Biochemist: How does a small protein grip a surface where exposed hydrophobic side chains lie among charged ones, covering the former without stranding the latter? That is the problem at this site on TusB, a sulfurtransferase complex subunit from Endozoicomonas.

The target sequence is MKTLHTINKTGQPFENCLRSVAEGDTILLIEDGVYGLLVGKRQLETIRSTCKLIAMNQDLKARGIHAPDDCLAINYEQFVEQSLEHDKVISWF

The starting minibinder is GKYRFRQISASLNPADDDDKALEAALDKIVEEIREIAEKSSSLDEIADELIKKAKKSGAEVFIKKRDGKLFAVLRLRSKKSGASAILLFRIEQ

Structural biologist: Every structure and binding verdict here is computed from a model, and none is measured. The binder presents a four-stranded sheet. Its first strand lies along the target's V89, N8 and F93, the second and third cover the target helix from Y76 to L84, and the fourth reaches the target's E31 and F79. Each step is compared with the incumbent, the best design so far.

Biochemist: What do S11F and S84R, on binder strands 1 and 4, do?

Structural biologist: Computed binding goes down sharply. F11 leaves the target's N8 for I30, S91 and F93. R84 turns a hydrogen bond with the target's E31 into a salt bridge, but sits near the target's positive R63. That repulsion, or crowding by the new ring, may outweigh the added contacts.

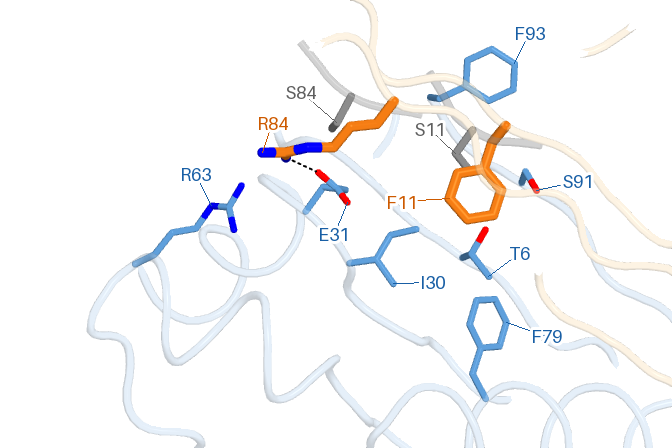
S11F and S84R near target I30, E31, R63 and F93, with old side chains gray, new ones orange and target residues blue. Each close-up shows one of several predicted models, with close polar atoms joined by dashes; a bond that most other predictions lack is treated as absent in the text.

Biochemist: And E60Q, R75Q and A85G, across strands 2 to 4?

Structural biologist: Predicted affinity is lower. Q60 loses the hydrogen bond to the target's Y76. Q75 keeps its own bond to that tyrosine but, being neutral, forfeits the salt bridge with the target's D59. G85 gives up only a glancing contact, so I suspect the polar losses.

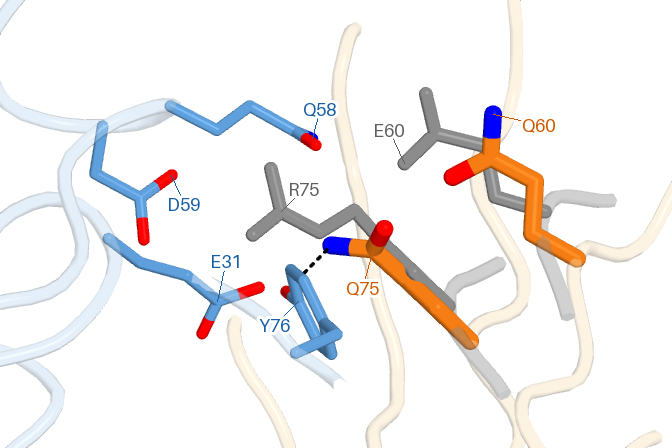
R75Q and E60Q with target Q58, D59 and Y76.

Biochemist: Suppose strand 1 takes S9N, A10M and N13H.

Structural biologist: That is a much poorer predicted binder. N9 and M10 add hydrogen bonds around the target's V89 and S91, and H13 still bonds to its D32. Elsewhere, the binder's F62 and L88 lose packing on the target's V80 and F79, which the new bonds may not repay.

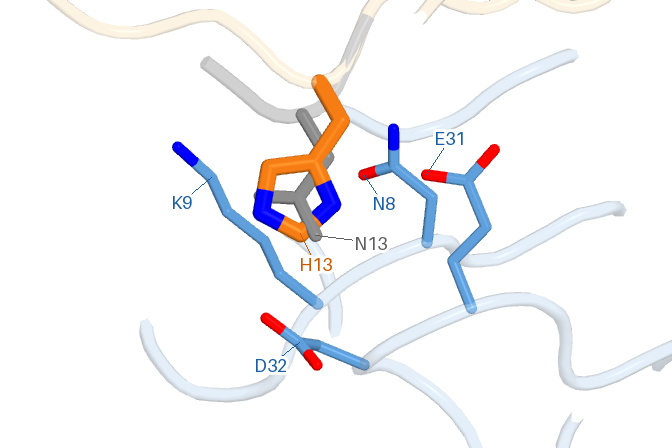
N13H beside target N8, K9, E31 and D32.

Biochemist: What about F62Q with R66E, both on strand 2?

Structural biologist: The pair is expected to hurt badly, and the model cannot place the binder reliably. F62 covered the target's Y76, E77 and V80, while R66 paired with its E81. Removing a ring and presenting acid to acid are both plausible causes.

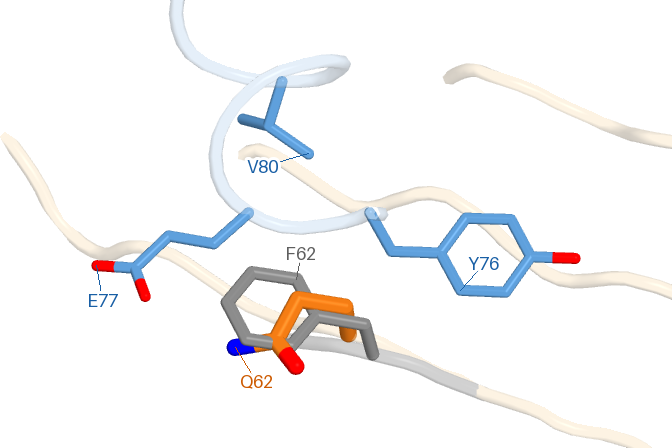
F62Q with target Y76, E77 and V80.

Biochemist: How do I8A and E60A, on strands 1 and 2, fare?

Structural biologist: They underperform in silico by a wide margin. A8 only grazes the target's V89, where isoleucine packed, and A60 cannot hydrogen-bond to the target's Y76. Either truncation could contribute.

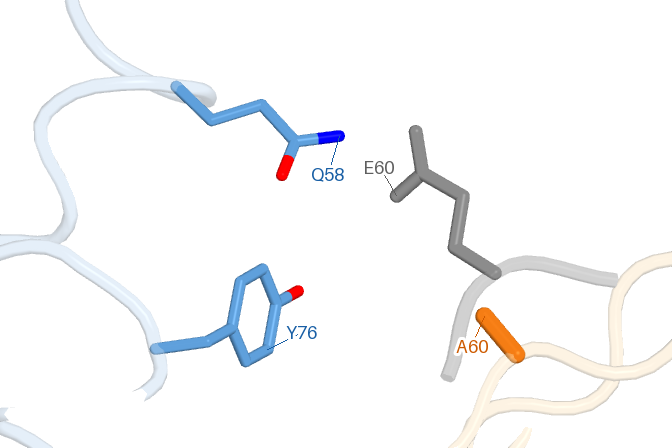
E60A near target Q58 and Y76.

Biochemist: Take L12Y, R66M and L88Q, on strands 1, 2 and 4.

Structural biologist: Computed binding is about level, so the incumbent stays. Like leucine, Y12 bonds through its backbone to the target's N8 and rests on F93. M66 loses the salt bridge to the target's E81, while Q88 trades the target's F79 for V80 and a hydrogen bond to S83. The bridge looks dispensable, unless gains mask its loss.

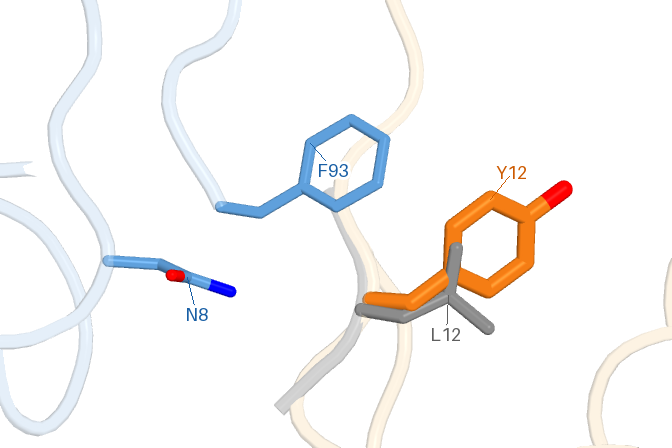
L12Y with target N8 and F93.

Biochemist: What happens with S11D, F62Y and L88K?

Structural biologist: Predicted affinity is far lower, and the binder docks differently. D11 moves from the target's N8 to its K88 and V89, Y62 covers the target's Y76 and F79, and the new lysine leaves F79 for the backbone of target S83 and H86. Adding charges beside hydrophobic surface may drive the shift.

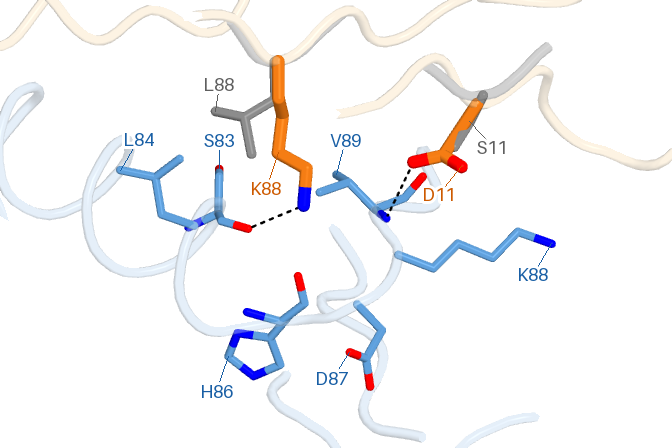
S11D and L88K near target S83, H86, K88 and V89, with the old binder laid onto the new pose.

Biochemist: And L12F together with F71L, on strand 3?

Structural biologist: Computed binding goes down steeply. F12 preserves the leucine's contacts, but L71 touches only the target's L84, where phenylalanine also reached V80. Since a ring at binder position 12 seemed tolerated earlier, I suspect the smaller side chain at 71.

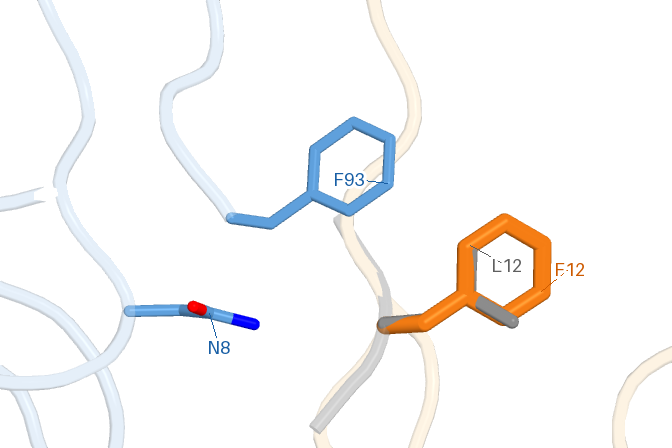
L12F against target N8 and F93.

Biochemist: What of S11V, L12Q and F62N?

Structural biologist: They make a far poorer predicted binder. V11 still meets the target's N8, but Q12 loses both the backbone bond there and the packing on F93. N62 retains only the target's Y76. Two hydrophobic side chains become polar, probably leaving the site less well covered.

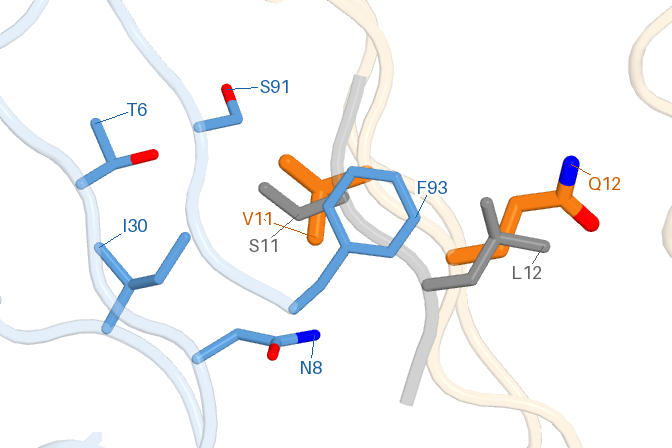
S11V and L12Q near target N8, I30, S91 and F93.

Biochemist: Consider S9T, S11R and L12M, all on strand 1.

Structural biologist: These are expected to hurt greatly. No trustworthy pose emerges, so the old contacts with the target's V89, N8 and F93 cannot be followed. Arginine may be too large for binder position 11, but this step does not isolate it.

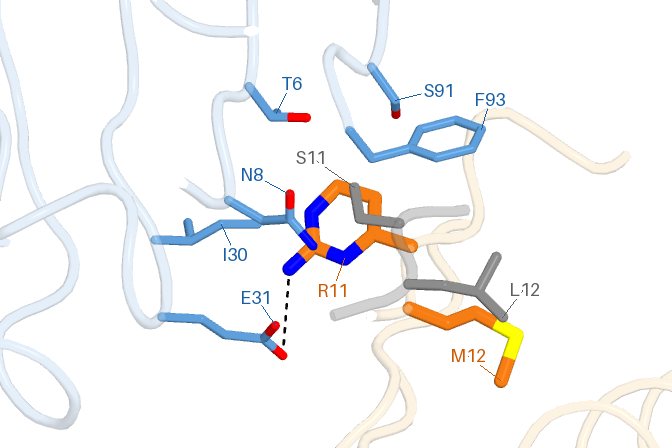
S11R and L12M with target N8, E31, S91 and F93.

Biochemist: How does F71M do alongside A85G?

Structural biologist: It underperforms heavily in silico. M71 holds the target's L84 but loses V80, just as leucine did, and G85 no longer brushes the target's E31. A broad ring may suit this helix better than a flexible chain, though glycine could also loosen the binder's strand.

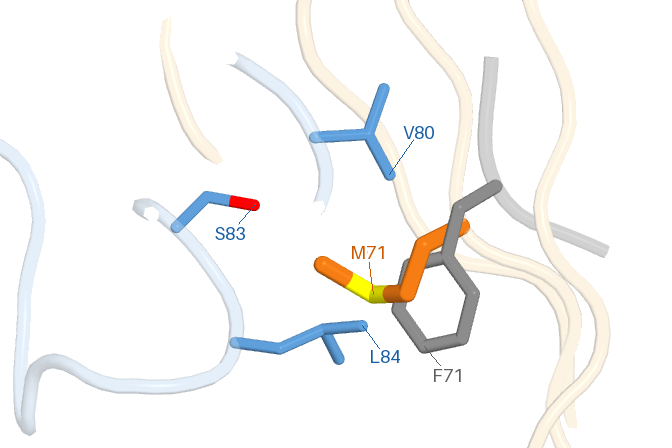
F71M beside target V80, S83 and L84.

Biochemist: What follows from F62Y, V73T and R75E, on the middle strands?

Structural biologist: Predicted affinity is much lower, and the pose changes. Y62 keeps the target's E77 and V80 but leaves Y76. T73 puts a hydroxyl where valine met the target's Y76 and F79, and E75 loses arginine's links to target D59 and Y76. Reversing a charge near an aspartate is a plausible liability.

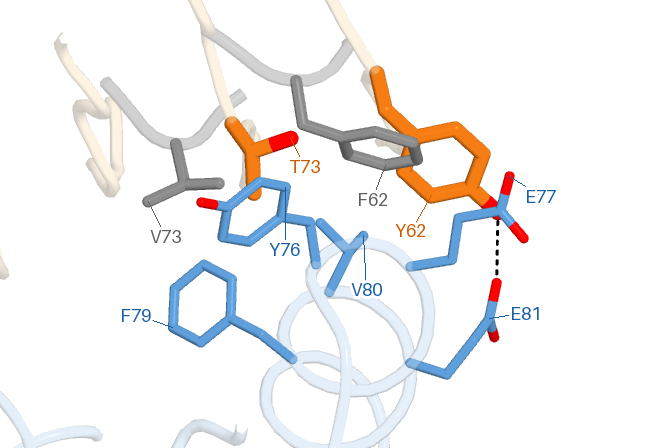
F62Y and V73T with target Y76, E77, F79 and V80.

Biochemist: What about I8L and N13L, on strand 1?

Structural biologist: This pair outperforms the incumbent in silico and is carried forward. L13 exchanges a hydrogen bond with the target's D32 for packing on both E31 and D32; even acidic side chains offer carbon to lean against. L8 touches the target's V89 only lightly, but the binder's L88 now packs there, and its V73 gains the target's V80. The binder's E60 loses its bond to target Y76, so that bond seems optional. Neither replacement can claim the gain alone.

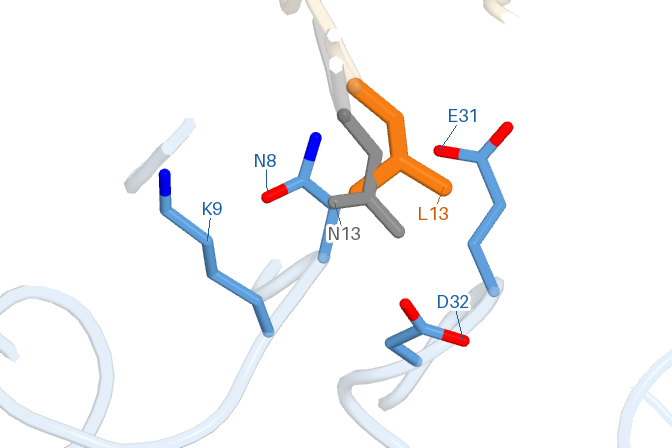
N13L with target N8, K9, E31 and D32.

Biochemist: On that background, what do F62Y, I63Y and F71W do?

Structural biologist: Computed binding goes up, and all three join the incumbent. Y62 stays on the target's Y76, and Y63 just reaches its V80, where isoleucine made no steady contact. W71 spreads from the target's L84 onto S83, and the binder's I86 gains the target's F79. Broader aromatic coverage is a reasonable explanation, although the credit cannot be divided.

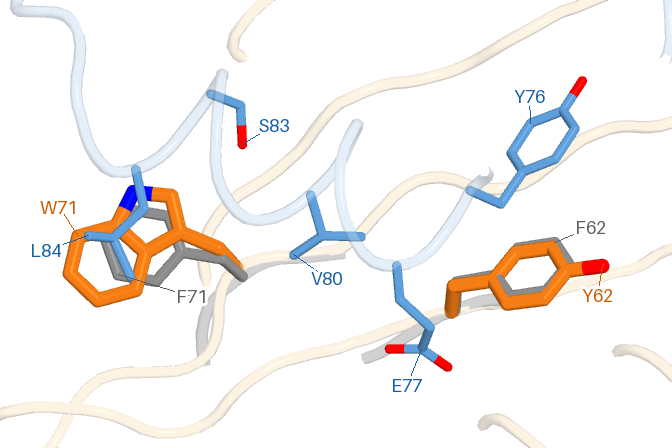
F71W and F62Y along target Y76, V80, S83 and L84.

Biochemist: And L8I with I86K and L88A, the latter two on strand 4?

Structural biologist: The result is a much poorer predicted binder, with no dependable docking. L8 lay on the target's V89, I86 on its E31 and F79, and L88 on F79 and V89. Isoleucine at binder position 8 docked well originally, so charging one neighbor of F79 and shortening another is the likelier trouble.

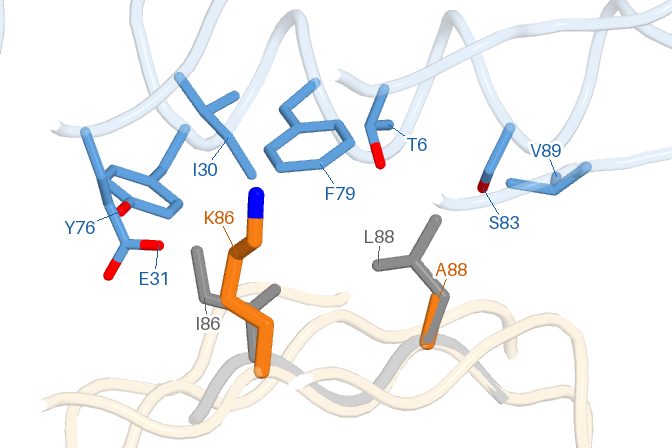
I86K and L88A near target E31, F79 and V89, with the variant laid onto the earlier design's pose.

Biochemist: Take L13N, Y62W and V73F.

Structural biologist: Together they are expected to hurt severely. N13 merely skims the target's E31 and D32, where leucine packed. W62 still meets the target's Y76, and F73 keeps Y76 and F79 but loses V80. The binder's I86 also slips off F79, so the larger rings may be propping the surfaces apart.

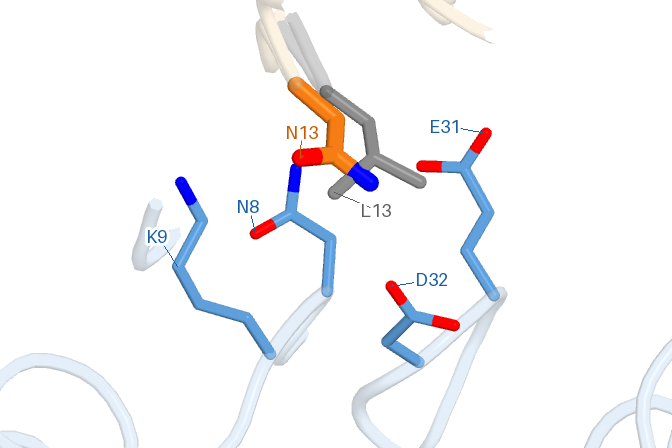
L13N near target N8, K9, E31 and D32.

Biochemist: How do Y62F, R66N and S84T compare?

Structural biologist: Predicted affinity is essentially unchanged, and none is kept. F62 rests on the target's Y76 as tyrosine did, and T84 preserves the hydrogen bond to the target's E31. N66 stays on the target's L84 but loses the E81 salt bridge, while the binder's R75 gains one with E31. Neither the tyrosine hydroxyl nor R66 appears essential.

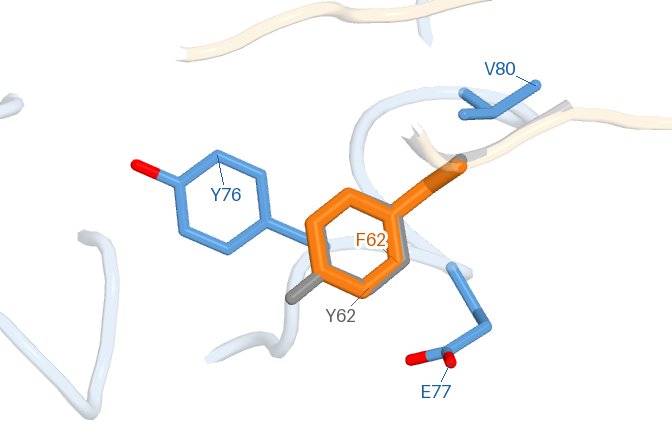
Y62F with target Y76, E77 and V80.

Biochemist: What about A10V on strand 1 and K28E in the binder's first helix?

Structural biologist: They perform about the same in silico, leaving the incumbent in place. V10 grazes the target's S91 and F93 as alanine did, and position 28 has no steady target contact with either charge.

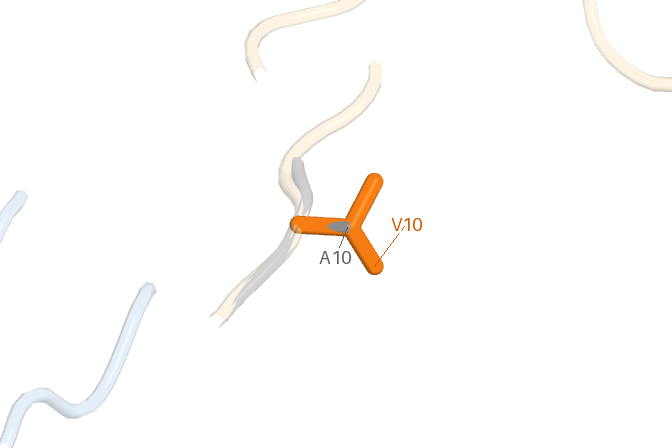
A10V, with no target residue close enough to be drawn.

Biochemist: Which design is best overall?

Structural biologist: The one carrying I8L, N13L, F62Y, I63Y and F71W. It is a better predicted binder than the start, with a confidently modelled interface.

Its sequence is GKYRFRQLSASLLPADDDDKALEAALDKIVEEIREIAEKSSSLDEIADELIKKAKKSGAEVYYKKRDGKLWAVLRLRSKKSGASAILLFRIEQ

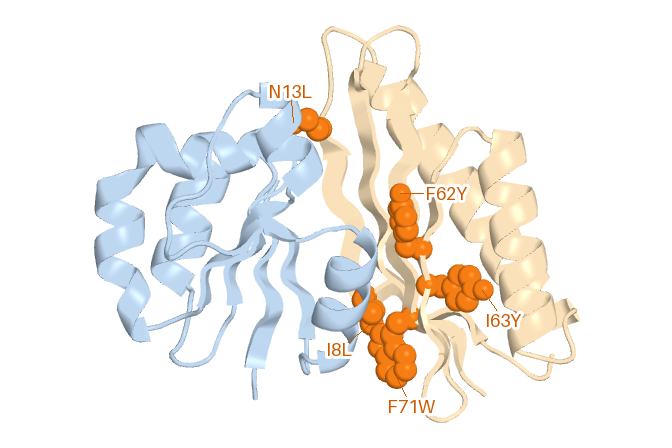
The final complex, target pale blue and binder pale orange, with side chains that differ from the start as orange spheres.

Biochemist: So what does this target want from a binder?

Structural biologist: The predictions favor a mostly hydrophobic sheet with a few polar partners. Against the target helix, they favor phenylalanine or tyrosine at binder position 62, a ring such as tryptophan at 71, and a compact valine at 73. The binder's I86 and L88 cover the target's F79, although glutamine at 88 seems tolerable. Along strand 1, they favor leucine at 8 for the target's V89, leucine or tyrosine at 12 for F93, and leucine at 13 against E31 and D32.

They also favor retaining the binder's serines at 9 and 11, arginine at 75, and a small hydroxyl at 84 for the target's E31. The binder's K64 and R66 complement the target's E81, but 66 accepts neutral residues. They disfavor losing the rings at 62 or 71, adding bulk or charge at 11, placing lysine beside the target's F79, and facing its acids with acids. Because replacements came in groups, each of these preferences remains an inference.